The surface we are going to look at belongs to an IscR family DNA-binding transcriptional regulator from Micromonosporaceae. The binder covered a patch that was part helix and part loop, where tryptophans, histidines and small aliphatic side chains met a proline-rich stretch near the end of the chain.

Here is the target: MAGNSRLTVAVHALCWLALAQRHGHTGLTSDQIAASLDSNPAAVRRALGPLRDAGMVAAGLGPGGGWSLCTPATGITLAEVYAAVEPGPVFALHPHQPRQDCPVGYGIAPVLDDIYDRVGRAVAGELSRRTIADVLDTVLRRHPLPVPWAGVPAPRDS

And here is the starting minibinder, 75 residues long: MSEEEREREAEIRINSAIIYAKVFGISSLSKKGLEMLKEELEELKEIAKAIPGLSDKIPSIEDLIRKVEEEIKKA

Modelled complex:
Amino acid sequence: MAGNSRLTVAVHALCWLALAQRHGHTGLTSDQIAASLDSNPAAVRRALGPLRDAGMVAAGLGPGGGWSLCTPATGITLAEVYAAVEPGPVFALHPHQPRQDCPVGYGIAPVLDDIYDRVGRAVAGELSRRTIADVLDTVLRRHPLPVPWAGVPAPRDS
Amino acid sequence: MSEEEREREAEIRINSAIIYAKVFGISSLSKKGLEMLKEELEELKEIAKAIPGLSDKIPSIEDLIRKVEEEIKKA
């Protein structure tokens, strides 16, 4: 199966929202996010809609409104993003019920369903190991923000 | 570092400065932040002059420098 970009676009957009939040901005418009993706605001809205429905982002603040995180980027795993933008199994069973009066037609779907469930858990397990903050921090370690946005808050004793 | 890697890294720095200024805006920066941005943009302009594949970025850098200078006068 050729991969789609829904997870990637969603993660990209969330990284920008996390970055905006770190710099004290109230949010970013779909146009602003689309500029970084070299994309269009409709595609950004399609990617962020499921994340809004899942409670990770909020949208719409009047004229010039934008998107903002509802949950800290440290609390959003890639698995949660994936589940929101790709509801359903990694692999689908038959599009039509196969013949039920023979052993293969009757028996194959439960066998494959178990296998596909384990694959889905492995995917979710791997994606659970990383948050949006982790992805953003990895990017910024290699490609630091331009000055003046490169400020790193000093740790406070706590 | 190869010449191609050096050019790509410079391109990323230039495009990042332009995109981040567009996304975050410059009117919200402090005077110190604006002066830091101006210094960065001046360095990036000299880098763009030194790399033939990046000369087309110079007008965008210069336009942003002009906008930053205008904001410094307001701050």

Every structure and binding outcome that follows was computed, and nothing was measured.

At the start, the binder's first helix lay against the target around Trp16, while its connecting loop and second helix met the target's Val147, Pro148 and Trp149. A script made each new design from the best one so far, which I'll call the parent sequence.

## Design 1: F24M and L37F

We begin with a pair of changes. In the binder's first helix, Phe24 touched the target's Trp16, Leu19, Ala20, His23 and His25; in its second, Leu37 touched the target's Pro148 and Trp149. According to the prediction, F24M with L37F increased binding, and both were carried forward.

Met24 kept the old partners except Leu19, and Phe37 sat where leucine had. Elsewhere, binder Lys22 reached target Ala35, and binder Ile19 left Trp16. An aromatic ring may suit that proline and tryptophan surface, but neither change can take the credit alone.

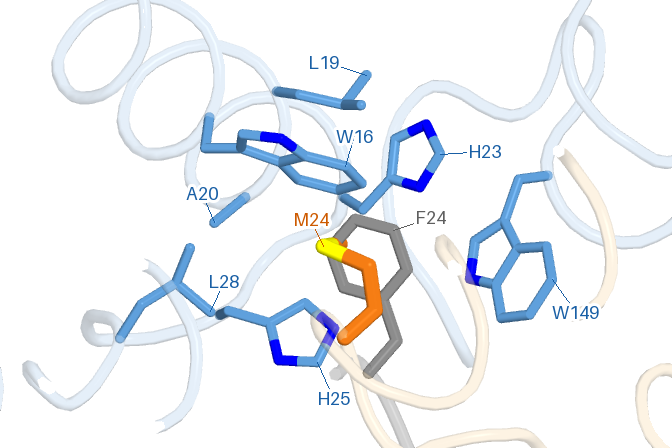
F24M near Trp16, His23 and His25, with the old side chain gray, the new one orange and the target's residues blue. Only one of the repeated predictions is pictured each time, with dashes for its possible hydrogen bonds; the description keeps to bonds found in a majority of the models.

## Design 2: Y20V

Tyr20, in the binder's first helix, spanned the target's Trp16, Leu145, Pro146 and Trp149. With Y20V, the predicted grip loosened greatly, and the parent sequence stayed.

No reliable bound arrangement emerged. Perhaps this parent needed the large ring to bridge the target's helix and loop.

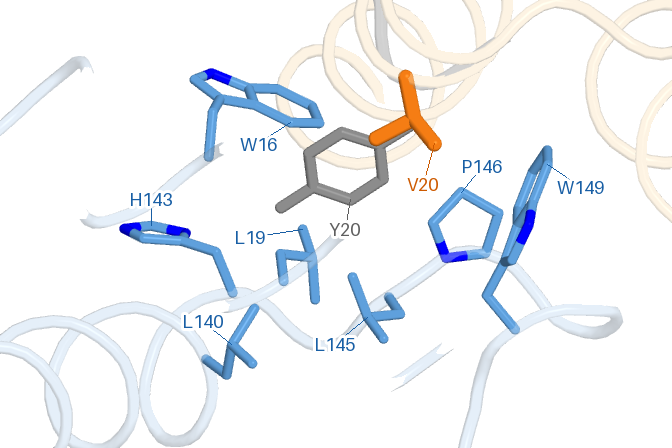
Y20V laid onto the earlier design's pose, among target Trp16, Leu145, Pro146 and Trp149.

## Design 3: I19Y

Next door, binder Ile19 rested against target Ser36. The effect of I19Y was to reduce modelled engagement, so isoleucine remained.

The variant could not be placed with confidence, and I can only suggest that tyrosine was too bulky beside that target helix.

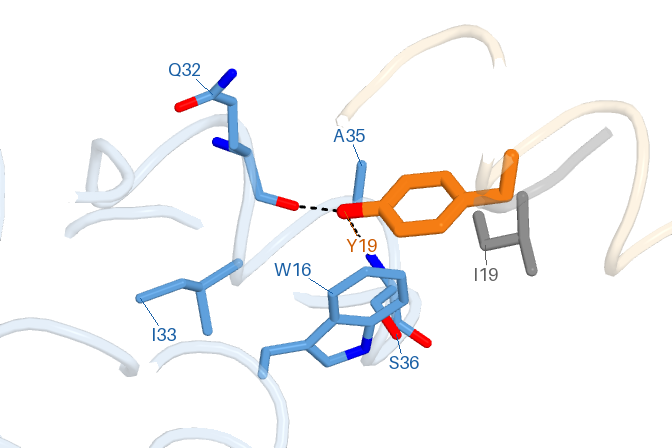
I19Y beside target Trp16, Gln32, Ala35 and Ser36.

## Design 4: M24F and F37I

Binder Met24 touched the target's Trp16, Ala20, His23 and His25, and binder Phe37 touched its Pro148 and Trp149. For M24F with F37I, the predicted outcome was a loss of affinity, and neither was kept.

The binding geometry was uncertain. Isoleucine may have covered the loop poorly, or phenylalanine may have fitted less easily than flexible methionine; this pair cannot tell us which.

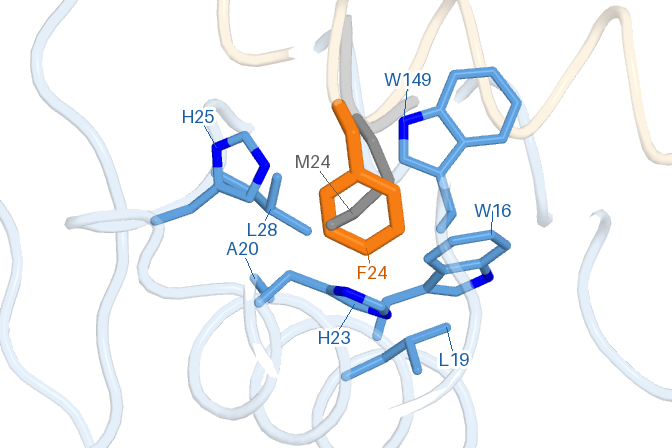
M24F among target Trp16, Ala20, His23 and His25.

## Design 5: R6K and M24L

Arg6, early in the binder's first helix, had no lasting target contact, while Met24 sat between target Trp16 and the histidines. Against the parent sequence, R6K with M24L likely tied on predicted binding, and the parent stayed.

Lys6 found no steady partner either. Leu24 gave up target His23 and picked up Trp149, which suggests that another fairly long hydrophobic side chain could serve here.

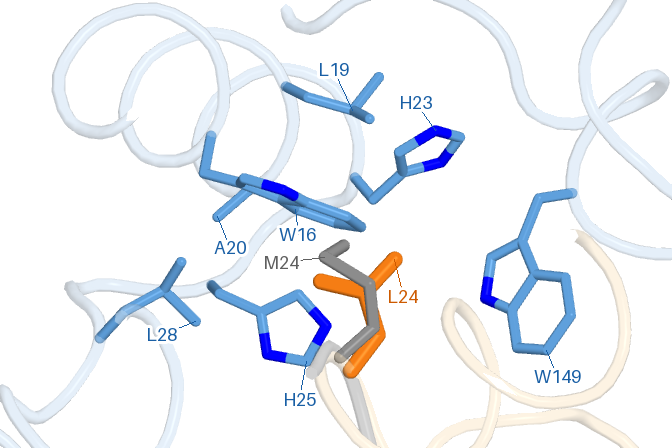
M24L with target Trp16, His23, His25 and Trp149.

## Design 6: S28H and G33V

In the binder's loop, Ser28 hydrogen-bonded to target His25, and in its second helix, Gly33 just grazed target Pro148. Carrying S28H and G33V, the modelled complex appeared about as stable as before, and neither change was adopted.

His28 leaned on His25 without the hydrogen bond, and Val33 settled against Pro148. A loss and a gain may have cancelled, or both may have mattered little.

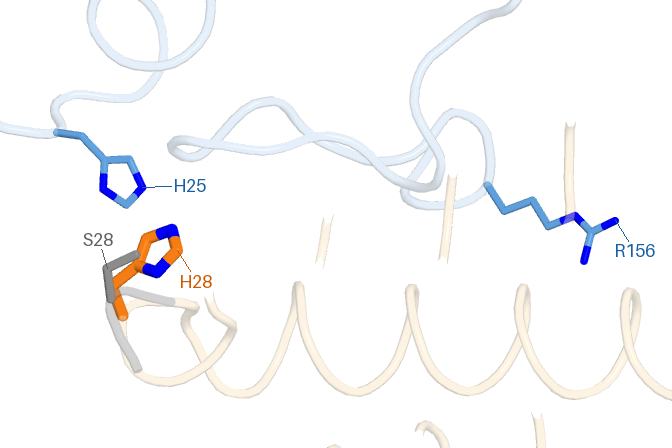
S28H near target His25 and Arg156.

## Design 7: M24T

Back to binder Met24 and its target partners Trp16, Ala20, His23 and His25. According to the calculation, M24T decreased binding, so methionine stayed.

There was no dependable pose to inspect. Threonine is short, polar and branched near the backbone, so it probably could not fill the space as methionine or leucine did.

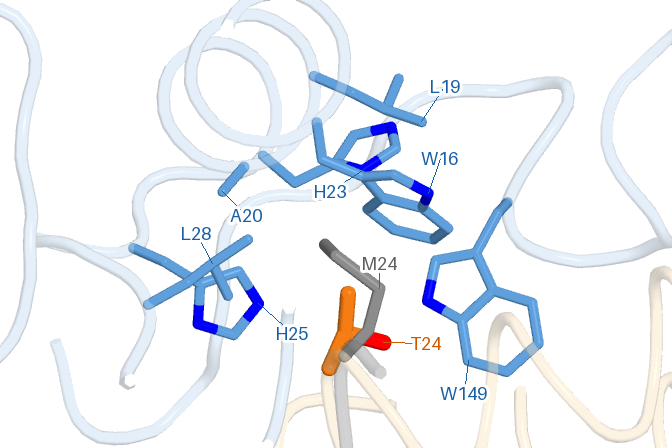
M24T facing target Trp16, Ala20, His23 and His25.

## Design 8: S16L and Y20N

In the binder's first helix, Ser16 only brushed target Pro146, while Tyr20, a turn along, lay across the target's Trp16, Leu145, Pro146 and Trp149. With S16L and Y20N, the computed grip loosened sharply, and both were discarded.

The binder's placement was unresolved. A small polar asparagine seems a poor match for this hydrophobic patch, although Leu16 may share the blame.

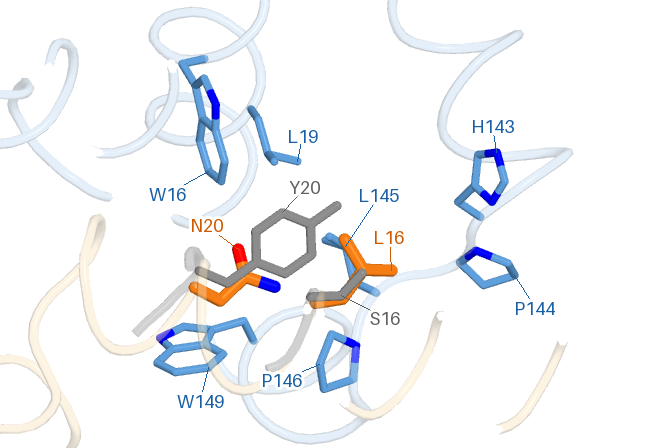
Y20N and S16L near target Trp16, His143, Pro146 and Trp149.

## Design 9: G33Q

Binder Gly33 made only glancing contact with target Pro148. The effect of G33Q was improved engagement in the prediction, and this became the parent sequence.

Gln33 still hardly reached Pro148, so the contacts don't explain the gain. One possibility is that replacing flexible glycine steadied the second helix.

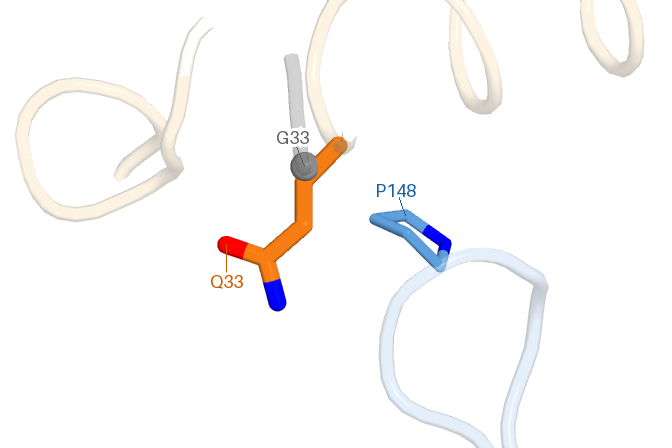
G33Q beside target Pro148.

## Design 10: A17P

Ala17, in the binder's first helix, skimmed target Pro146. For A17P, the predicted outcome was essentially no change in affinity, and the parent sequence stood.

Pro17 did sit more fully against Pro146. Proline often strains a helix, which may have offset the closer contact.

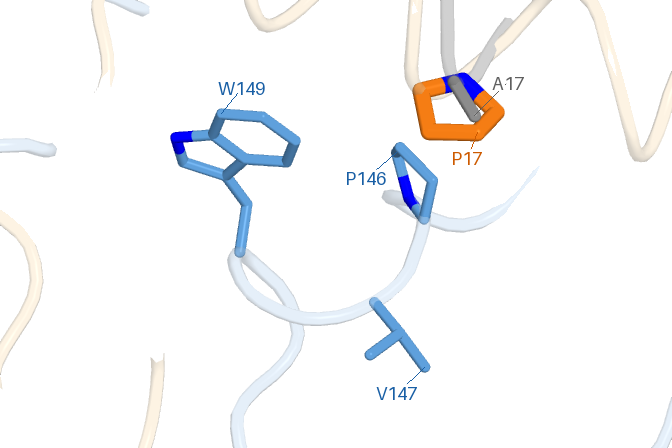
A17P near target Pro146, Val147 and Trp149.

## Design 11: I12F and A17P

Now A17P came together with I12F. In the binder's first helix, Ile12 touched target His143, and Ala17 lay at the edge of target Pro146. Against the parent sequence, the pair likely won on predicted binding, and both were carried forward.

Phe12 lay against His143, Pro17 against Pro146, and binder Ala21 now met target Trp149. Since A17P alone had tied, phenylalanine seems to have made the difference, by itself or with the proline, perhaps through ring-to-ring contact with the histidine.

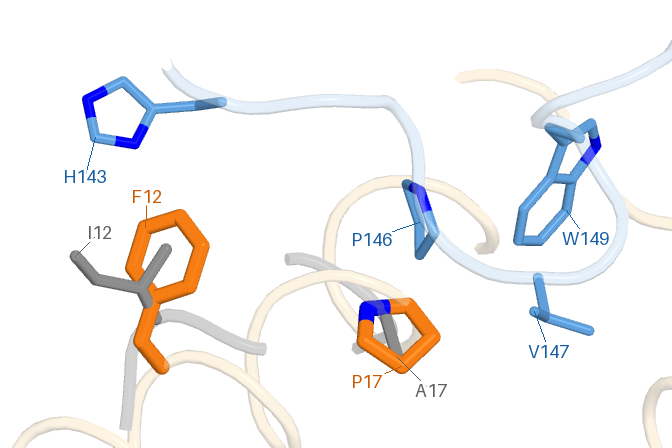
A17P and I12F with target His143, Pro146 and Trp149.

## Design 12: F12N

The next change replaced binder Phe12, the ring resting on target His143. Carrying F12N, the computed complex appeared less stable, so phenylalanine was retained.

Asn12 held no persistent contact with the target. That fits the idea that this position needed size and a nonpolar surface to engage His143.

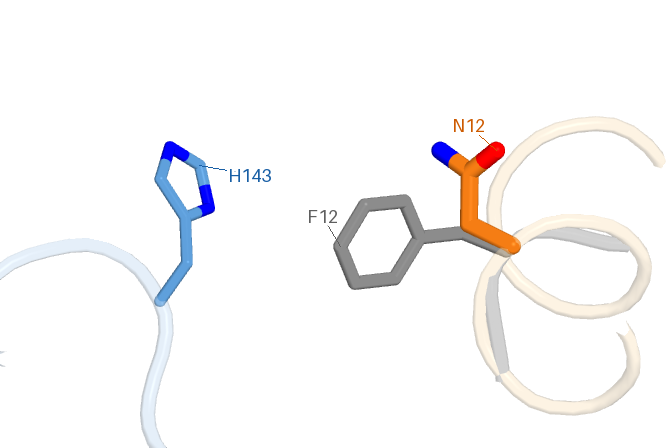
F12N beside target His143.

## Design 13: E40Q

Glu40, in the binder's second helix, lay against target Val147. According to the prediction, E40Q decreased binding, and glutamate stayed.

Gln40 touched the same valine, so the contacts offer no explanation. With the shape nearly unchanged, the lost negative charge may have mattered, possibly within the binder itself.

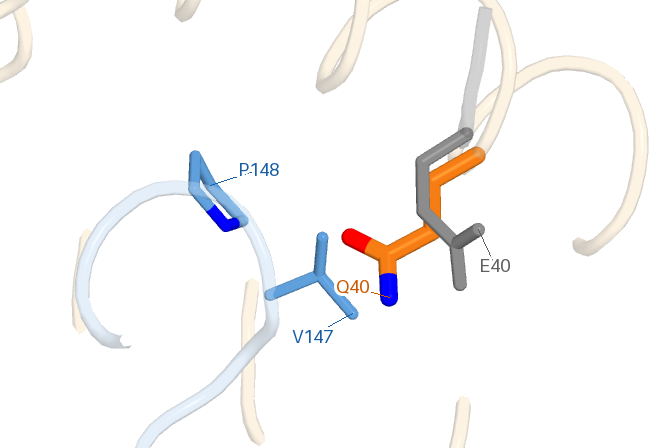
E40Q near target Val147 and Pro148.

## Design 14: F37Y

Binder Phe37 covered target Pro148 and Trp149, and F37Y added just a hydroxyl. The variant's predicted grip loosened, and it was set aside.

Tyr37 kept those partners, but binder Met36 lost target Val147. The hydroxyl may have been awkward in this nonpolar spot and nudged the neighboring packing.

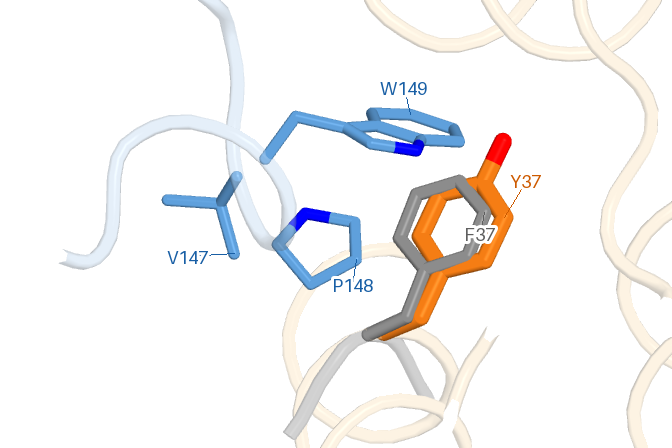
F37Y against target Val147, Pro148 and Trp149.

## Design 15: M24T

M24T came up again in the newer parent sequence, where binder Met24 touched the target's Trp16, Ala20, His23, His25 and Leu28. Its effect was to reduce modelled engagement, and methionine was kept.

This time we could read the contacts: Thr24 retained only Trp16 and His25, supporting the inference that threonine lacked the reach.

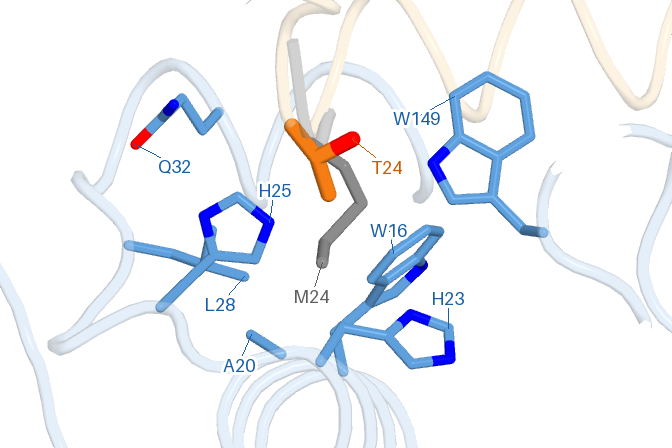
M24T among target Trp16, Ala20, His23, His25 and Leu28.

## Design 16: V23T

Binder Val23, in the first helix, nestled among the target's Trp16, Leu28, Gln32 and Ser36, with a backbone hydrogen bond to Gln32. For V23T, the predicted outcome was a loss of affinity, so valine remained.

Thr23 preserved the hydrogen bond but lost Leu28 and Ser36. The side chains have almost the same shape, so trading a methyl for a hydroxyl probably cost hydrophobic packing.

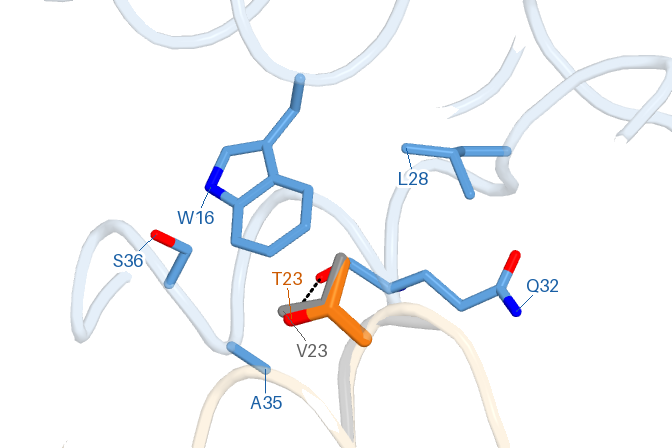
V23T with target Trp16, Leu28, Gln32 and Ser36.

## Design 17: Y20V

In this parent sequence, binder Tyr20 touched the target's Trp16, Leu19, Leu145, Pro146 and Trp149, and hydrogen-bonded to its His23. Against that parent, Y20V likely won on predicted binding, and it was kept.

Val20 held Trp16, Pro146 and Trp149, and binder Met24 now reached Trp149 too. Remember that this same change fared far worse before G33Q, I12F and A17P arrived. Those may have secured the binder enough for a smaller residue to permit snugger packing, though we cannot say which mattered.

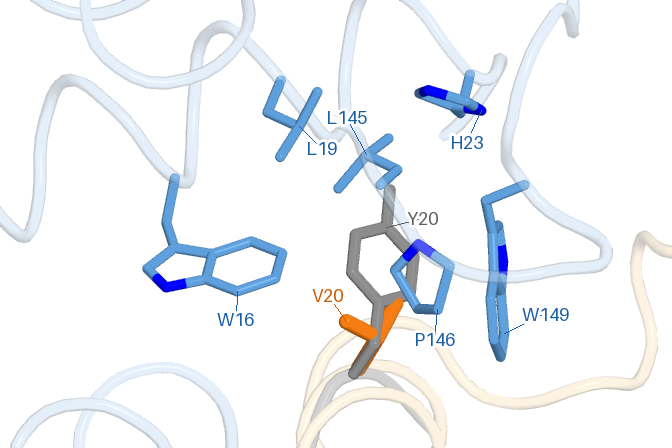
Y20V among target Trp16, His23, Pro146 and Trp149.

## What the target asked of a binder

That last design was the best overall, predicted to bind far better than the start, with a confidently modelled interface. It carried I12F, A17P, Y20V, F24M, G33Q and L37F.

Here is its sequence: MSEEEREREAEFRINSPIIVAKVMGISSLSKKQLEMFKEELEELKEIAKAIPGLSDKIPSIEDLIRKVEEEIKKA

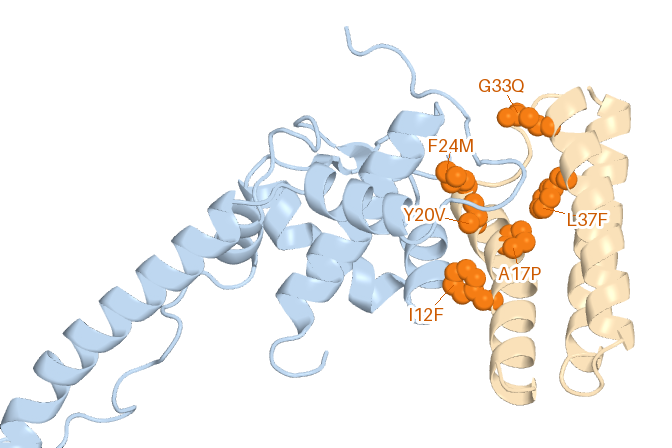
The whole final complex, with the target pale blue, the binder pale orange and side chains that differ from the start as orange spheres.

So what should you take home? The predictions favored a hydrophobic binder face over the target's Trp16 and its loop from Pro146 to Trp149. On the binder, that meant valine at 23, with its backbone bonded to target Gln32; a long nonpolar side chain at 24, methionine or perhaps leucine; and phenylalanine at 37, alongside Leu29 and Met36. Position 20 depended on its surroundings: tyrosine was favored early, and valine once Phe12, Pro17 and Gln33 were present.

Around that core, the predictions favored the binder's Ile19, Gln33, Glu40 and Phe12, although Phe12 was not among the final contacts. They disfavored tyrosine at 19, glutamine at 40 and, most consistently, polar groups at packing positions: threonine at 23 or 24, tyrosine at 37, and asparagine at 12 and probably at 20.